Interviewer: The binder covers a largely helical surface of a phosphohydrolase from Bacillota, where charged and polar residues lie beside a patch of aromatic and aliphatic side chains.

The target sequence is: MHEKLINAAIEYDRGDPKRIQHFMKVHSFARLIGVCEGLSADAMKTLEAAAILHDIGIHEGERLYGRNDGEIQQKLGPDIAKRIMEAVGGYDDVKERVMYLIAHHHTYTDIDSKDLQILIEADFIVNLYEDGASMNAVKNAYDRIFVTESGKRVLKDSFGIK

The starting design, a 79-residue minibinder, is: QSLADAIRRLDRMLFYLFLLDYSDEEGFRRAARRFRRRLRRAKRAAKNKESQQEALDKLEDKFRDIVENMEAKKEEAEQ

Here is the predicted structure of the unmutated complex.
Amino acid sequence: MHEKLINAAIEYDRGDPKRIQHFMKVHSFARLIGVCEGLSADAMKTLEAAAILHDIGIHEGERLYGRNDGEIQQKLGPDIAKRIMEAVGGYDDVKERVMYLIAHHHTYTDIDSKDLQILIEADFIVNLYEDGASMNAVKNAYDRIFVTESGKRVLKDSFGIK
Amino acid sequence: QSLADAIRRLDRMLFYLFLLDYSDEEGFRRAARRFRRRLRRAKRAAKNKESQQEALDKLEDKFRDIVENMEAKKEEAEQ
Repeated sequence: MHEKLINAAIEYDRGDPKRIQHFMKVHSFARLIGVCEGLSADAMKTLEAAAILHDIGIHEGERLYGRNDGEIQQKLGPDIAKRIMEAVGGYDDVKERVMYLIAHHHTYTDIDSKDLQILIEADFIVNLYEDGASMNAVKNAYDRIFVTESGKRVLKDSFGIK
Repeated sequence: QSLADAIRRLDRMLFYLFLLDYSDEEGFRRAARRFRRRLRRAKRAAKNKESQQEALDKLEDKFRDIVENMEAKKEEAEQ
């Protein structure tokens, strides 16, 4: 479905296997949770494109500011994602919404839409593992950040909570 | 590890500290000590890069707020 976009993201991040594997994992979890939550086809297209591209601002942030944290990703990522989606073609219908999701994927207050919620949940599942977070941090994320039934189930089963 | 990666890791560690509730006081203090050590190391490395220094200063301010809030909740519980 998104093969051209995934290949474009891999090429943009070429030489950085950690980031490539990260966004592949986030995309896989976002797709799983989105399907299980019953998102529409347009919402799924938006969610999956945003998951593939959510970290795309990292290298530019490193080049311009020596930073790759969430604030810089949210600042720089949307315009880069726009250019990649335009070059690949076929995303004009969701492009603006994808840019919005990328701009907010590290903003955990006032999450007011299901697509953003699922993107954040998928990113958390991967980040908690990659960061070696304590089981208490995982349990607190379950209680305080996760809202969707499917995202909660995936986190619980992935980390072996109860 | 680059300094950019260190800042990103600190940002994530800080959010995990924010997520810890005060009932795991020993776990919180251990994580806070680890954060302080890494923050000091990162600040020494960033001395001539304004954007990196601004990010680390923001993280330090947020860290102080998290520790103060945790201490306040502990004092309320003890009455």

How does it sit on that surface?

Designer: Every structure and binding outcome here comes from a computational prediction, not a measurement. The binder's first helix runs from the target's R67–D69 loop, past target N127 and D131, to the patch around target Y108, F124 and I145. Its third helix lies against the target's Y65–E71 stretch.

Interviewer: Each step makes substitutions in the running best, which for now is the starting design. What happens with L20Q and S51W?

Designer: Predicted binding is weaker, so neither is kept. In the loop after the first helix, L20 rests against target N136, which glutamine only grazes. On the third helix, tryptophan keeps the contact with target Y65 but loses serine's hydrogen bond to target R67. Either change could be responsible.

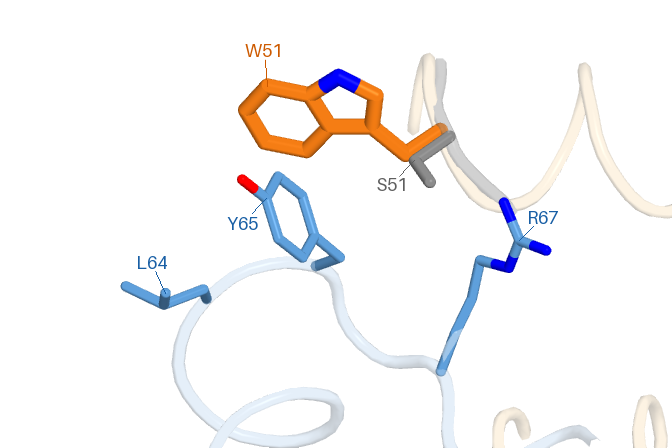
S51W beside target L64, Y65 and R67, with the old side chain in gray, the new in orange and target residues in blue. Throughout, dashed lines are the polar contacts of just the one model drawn; a bond that most other predictions lack is treated as absent in the text.

Interviewer: And A4S with D5N, early in the first helix?

Designer: That pair is expected to hurt. Serine still lies against target R67, and asparagine keeps the hydrogen bond to target N68 while removing a negative charge near target E62. The contacts don't explain the setback.

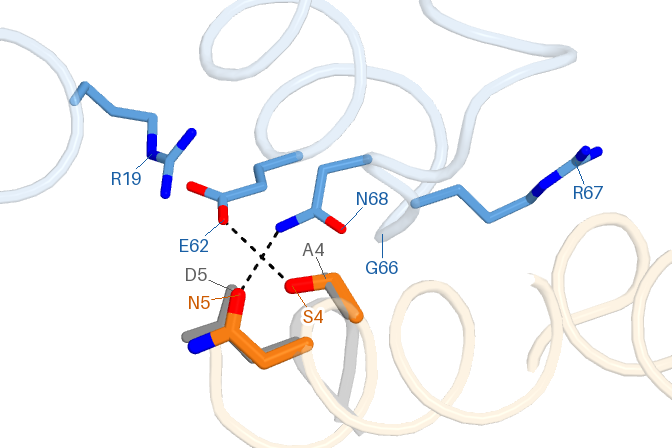
A4S and D5N with target R19, E62, G66, R67 and N68.

Interviewer: What about I7V and D24E?

Designer: Predicted binding is much weaker. Valine, a carbon shorter than isoleucine, hardly reaches target D69 from the first helix. In the loop, the longer glutamate touches target N136 without aspartate's hydrogen bond, and binder L20 loses hold of that same residue. Both ends of the interface seem to loosen, although the charges are unchanged.

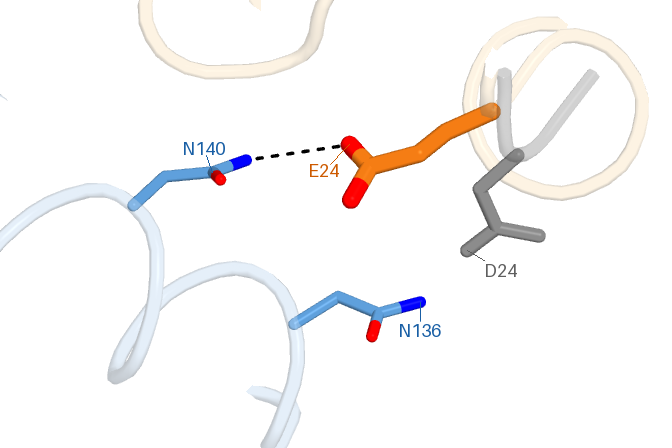
D24E near target N136 and N140.

Interviewer: How do D5H and F15I fare?

Designer: The model predicts weaker binding. Histidine gives up the hydrogen bond to target N68. Midway along the first helix, F15 meets target Y108, F124 and I145, and the smaller isoleucine reaches only the aromatic pair. Other contacts shift too, with binder L19 losing its backbone hydrogen bond to target R144, so I can't single out a cause.

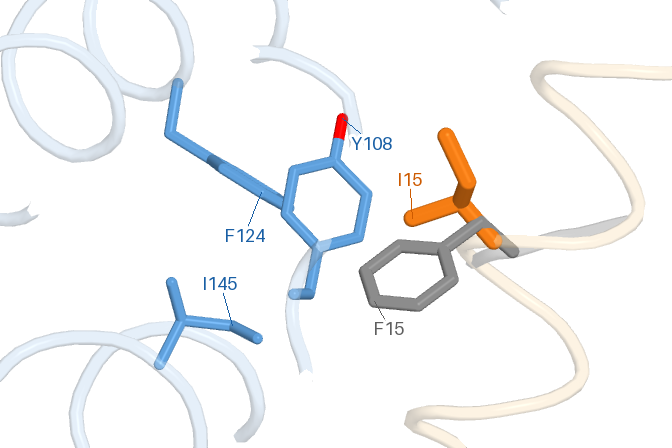
F15I with target Y108, F124 and I145.

Interviewer: Suppose the substitutions are D5Q and R12K.

Designer: They are expected to hurt a great deal. Glutamine only brushes target N68. Lysine preserves the salt bridge from the first helix to target D131 but loses arginine's contact with target N127, and binder L20 and D24 let go of target N136. Arginine's broad guanidinium group may offer something that charge alone doesn't.

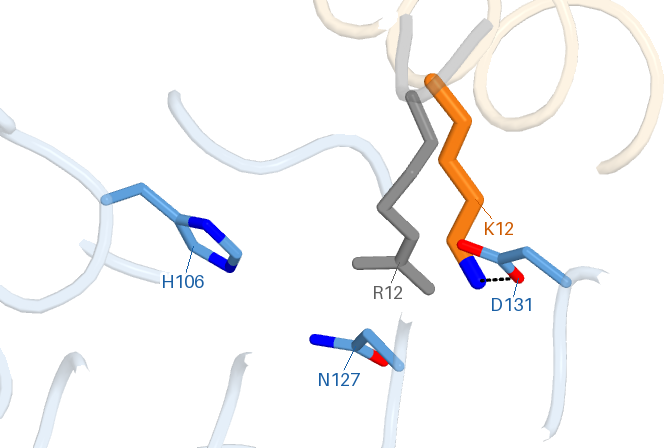
R12K with target H106, N127 and D131.

Interviewer: What comes of R12E with L19Y?

Designer: Binding is predicted to weaken. Glutamate replaces the salt bridge with a negative charge beside the negative target D131, and binder Y16 loses its hydrogen bond there too. At the end of the first helix, L19 nestles against target A141, R144 and I145, while the bulkier tyrosine merely skims target N140 and R144.

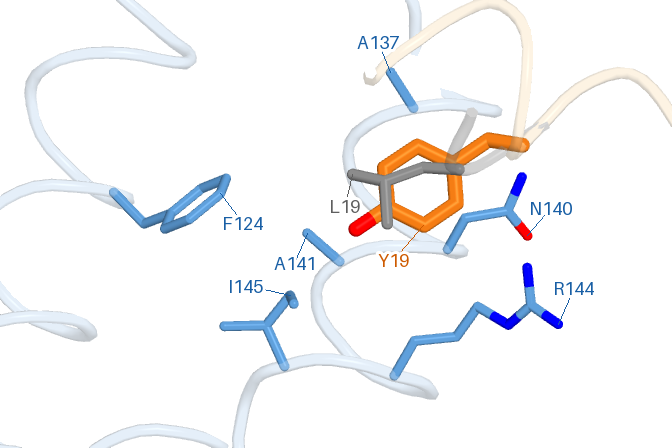
L19Y among target F124, A137, N140, A141, R144 and I145.

Interviewer: What do you see for A4K and I7T?

Designer: Much weaker predicted binding, with no reliable placement of the binder at all. A4 lies against target R67, so lysine might bring crowding or repulsion, and threonine is smaller and more polar than the isoleucine against target D69. With no trustworthy structure, those remain guesses.

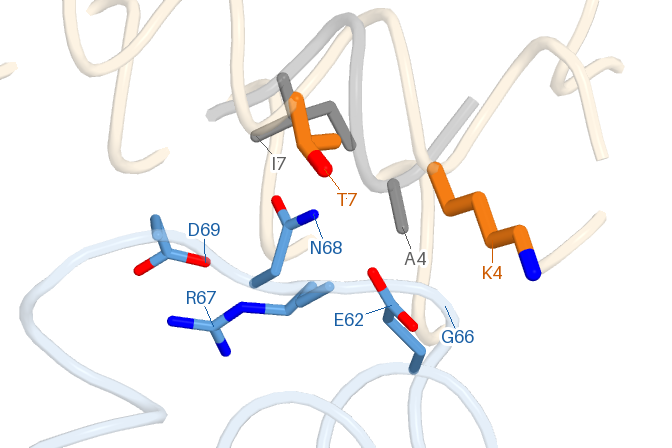
A4K and I7T with target E62, G66, R67, N68 and D69.

Interviewer: And if L19Y is paired with R12D?

Designer: This is expected to hurt as well. Tyrosine now settles against target R144 and I145 and keeps the backbone hydrogen bond to R144. But aspartate puts like charge beside target D131, and binder Y16 again loses that partner. Binder R8 picks up a salt bridge to it, apparently without making up the difference.

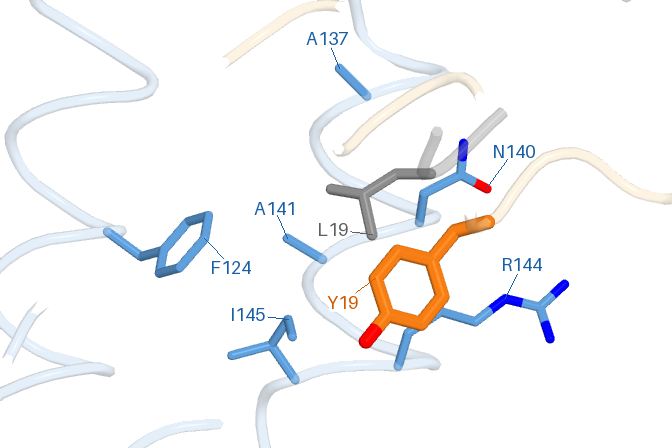
L19Y, from the variant with R12D, among target F124, A137, N140, A141, R144 and I145.

Interviewer: Where do R12H and S51M lead?

Designer: To weaker predicted binding. Histidine, usually neutral, offers target D131 a hydrogen bond in place of the salt bridge and misses target N127. Methionine touches target Y65 but drops the hydrogen bond to target R67, while binder Q52 loses its bond to the backbone of target G66.

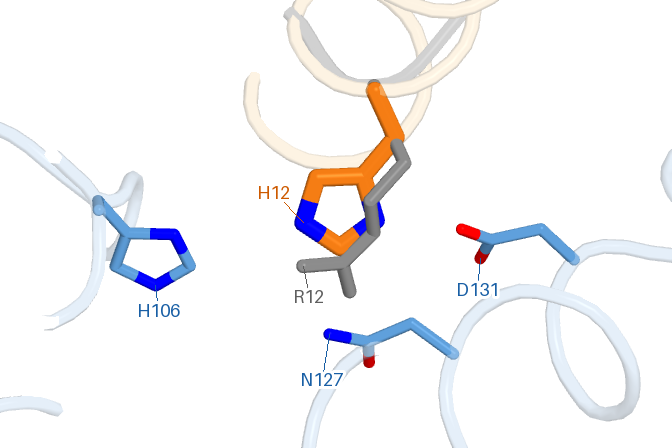
R12H with target H106, N127 and D131.

Interviewer: How about R8Q and Y16A, both on the first helix?

Designer: The prediction is for far weaker binding, so the starting design remains the running best. Glutamine keeps the contacts with target N68 and D69, adds a hydrogen bond to the N68 backbone and removes a like charge near target R19. Alanine, however, loses everything Y16 provides: packing against target L128, D131, A133 and A137, and hydrogen bonds to D131 and the N127 backbone. Removing that ring is the likelier cause.

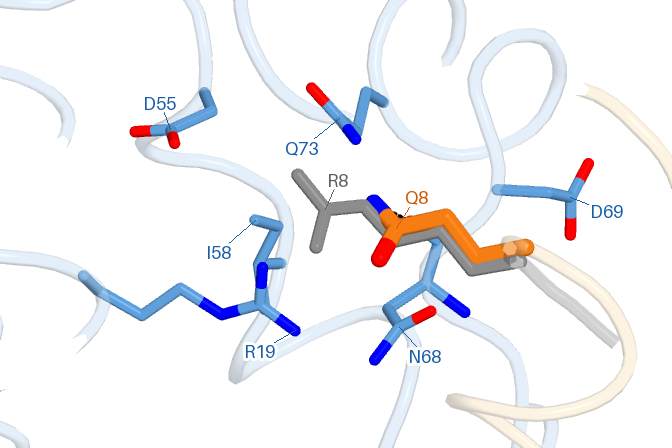
R8Q with target R19, D55, I58, N68, D69 and Q73.

Interviewer: What do D11E and A55Y do?

Designer: Predicted binding is stronger, and both enter the running best. On the first helix, D11 scarcely reaches the target. The longer glutamate lies against target D69, despite their like charges, and hydrogen-bonds to the backbone of target G70. On the third helix, alanine touches only target R67, whereas tyrosine spreads across R67, D69 and E71. The extra reach plausibly outweighs the loss of binder L20 and D24 contacts with target N136.

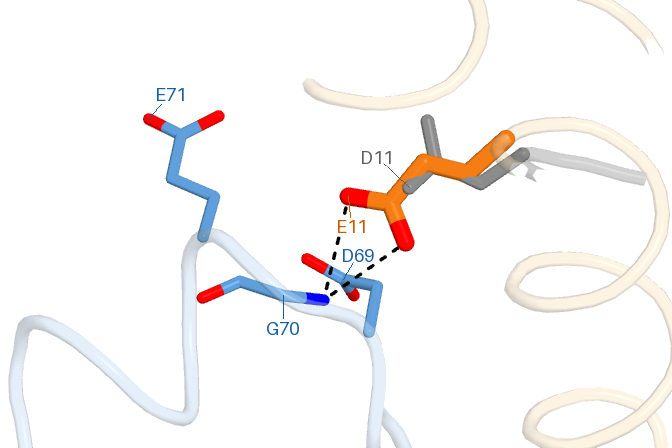
D11E with target D69, G70 and E71.

Interviewer: On that design, what about R9M and L20M?

Designer: They are expected to help, and both are carried forward. R9, on the first helix, has no lasting contact, while methionine's flexible chain rests against target D131. Position 20 stays on the fringe of target N140 and R144 with either residue. Binder Y16 also regains target A133, which it lost in the previous step, and binder L19 meets target N140. The benefit may be partly indirect.

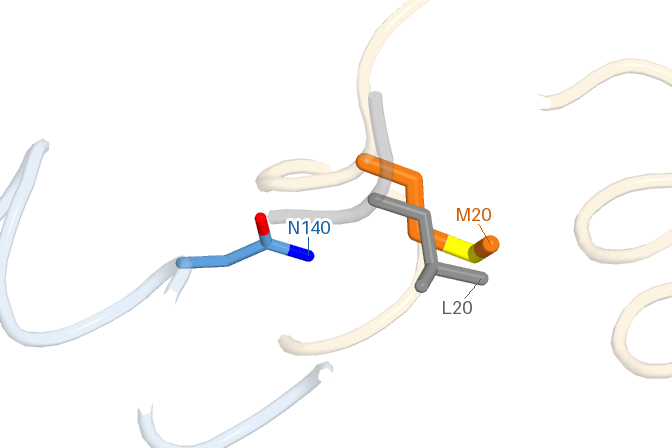
L20M near target N140.

Interviewer: Take F15I together with S51Y.

Designer: Binding is predicted to be stronger, making this the running best. Isoleucine keeps only target Y108 from phenylalanine's contacts, but binder L19 now reaches target F124 while leaving N140. Tyrosine lies against target Y65, without serine's hydrogen bond to target R67. Repacking of the hydrophobic patch or a good fit between the tyrosines could account for it. Since F15I also appears with D5H, where predicted binding is weaker, it can't be credited alone.

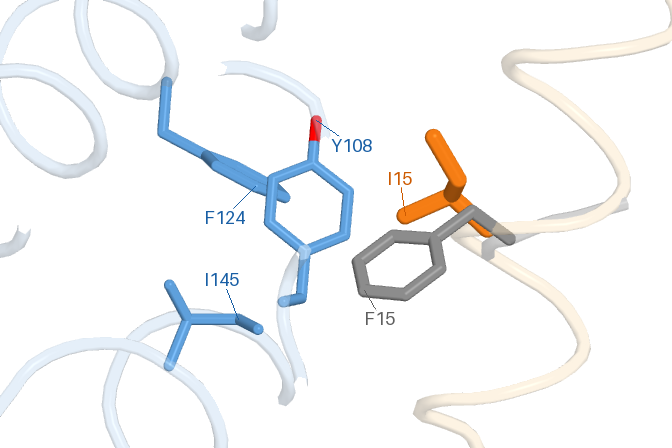
F15I, from the variant with S51Y, beside target Y108, F124 and I145.

Interviewer: What is the effect of Y22W and S23D?

Designer: Predicted binding is essentially unchanged, and the running best stays as it is. These loop positions make no sustained contact with the target before or after, which probably explains why added bulk and charge matter so little.

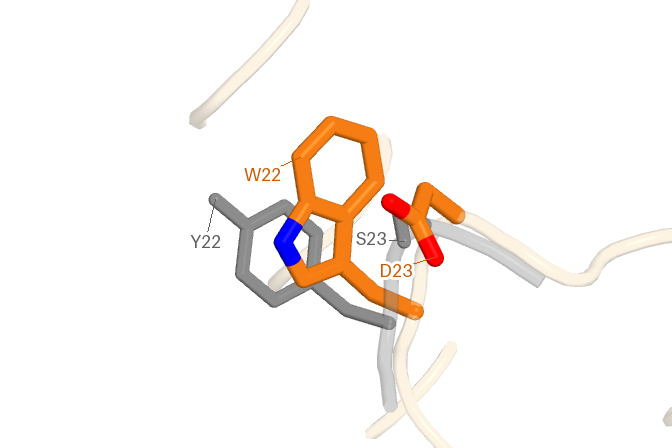
Y22W and S23D, with no target residue close enough to be drawn.

Interviewer: And R12H combined with Y16F?

Designer: That is expected to hurt badly. Histidine touches target N127 and D131 and hydrogen-bonds to the latter, but the salt bridge is gone. Phenylalanine keeps target L128, A133 and A137, yet without the hydroxyl it loses D131. Weakening both links to the same carboxylate seems to be costly, even with the hydrophobic packing intact.

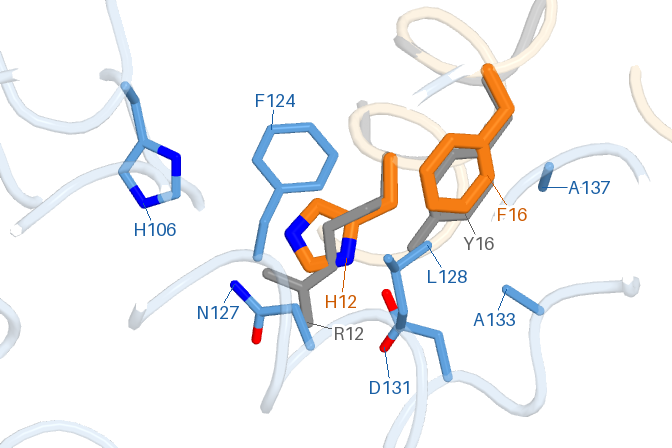
Y16F and R12H with target H106, F124, N127, L128, D131, A133 and A137.

Interviewer: How do I7Q and L19I compare with the running best?

Designer: Their predicted binding is weaker. Position 7 is marginal by now, glancing off target D69 as isoleucine and target R67 as glutamine. Isoleucine at 19 keeps target A141, R144 and I145 and adds N140, but loses F124 and the backbone hydrogen bond to R144. Binder Y16 also slips off target A137. Branching closer to the backbone may suit this patch less well than leucine's shape.

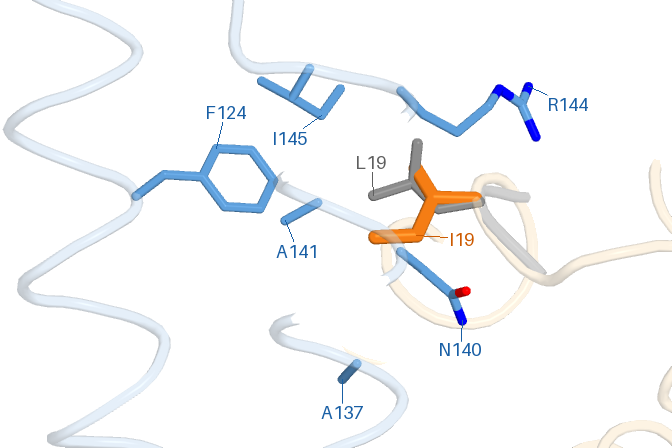
L19I among target F124, A137, N140, A141, R144 and I145.

Interviewer: What happens with A4Q and L19Q?

Designer: Predicted binding is far weaker, and the model finds no convincing way to seat the binder. Glutamine at 19 would put a polar amide where leucine meets target F124, A141 and I145, and at 4 it would add bulk beside target R67. Either might disrupt the fit.

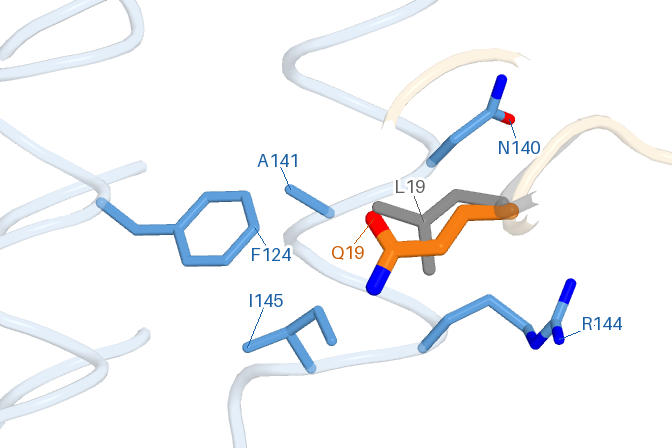
L19Q laid onto the running best's pose, with target F124, N140, A141, R144 and I145.

Interviewer: And A4R with Y51F?

Designer: They are expected to hurt, and neither is kept. Arginine leaves target R67 for E62, G66 and N68, forming a salt bridge with E62. Meanwhile binder D5 loses its hydrogen bond to target N68, and binder R8 comes off target D69. Phenylalanine still rests on target Y65. The new salt bridge may come at its neighbours' expense, though the missing hydroxyl at 51 could also matter.

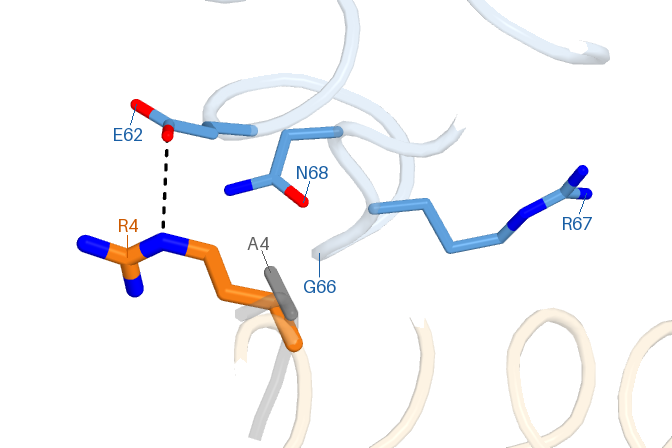
A4R with target E62, G66, R67 and N68.

Interviewer: Which design is best overall?

Designer: The one carrying R9M, D11E, F15I, L20M, S51Y and A55Y. Its predicted binding is much stronger than the starting design's, and its interface is modelled with confidence.

Its sequence is: QSLADAIRMLERMLIYLFLMDYSDEEGFRRAARRFRRRLRRAKRAAKNKEYQQEYLDKLEDKFRDIVENMEAKKEEAEQ

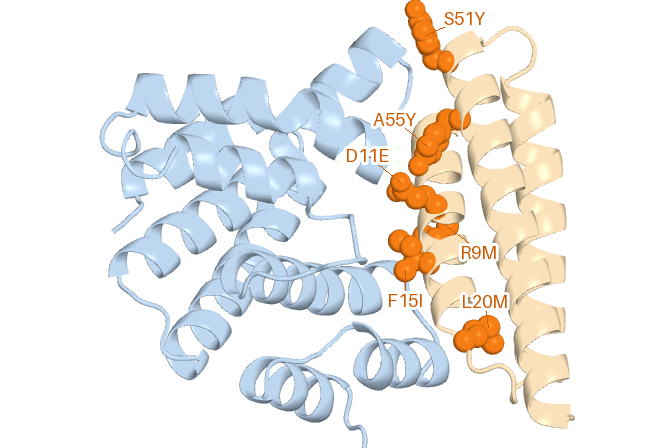
The whole final complex, with the target in pale blue, the binder in pale orange and side chains that differ from the start as orange spheres.

Interviewer: So what does this target want from a binder?

Designer: With the caveat that substitutions come in pairs, the predictions favor arginine at binder position 12 and tyrosine at 16, giving target D131 both a salt bridge and a hydrogen bond, with methionine at 9 alongside. They favor leucine at 19 against target F124, A141, R144 and I145, and a hydrophobic residue at 15 against target Y108. Along the target's Y65–E71 stretch, they favor a small alanine at 4, aspartate at 5 bonding to target N68, glutamate at 11 reaching the backbone, and tyrosines at 51 and 55. Binder R8, Q52 and K58 supply further polar contacts there.

They argue against replacing R12, whether with an acid, histidine or lysine, against stripping the ring or hydroxyl from Y16, against long side chains at 4, and against polar or differently shaped residues at 19. Loop positions 22 and 23 appear to offer little predicted gain.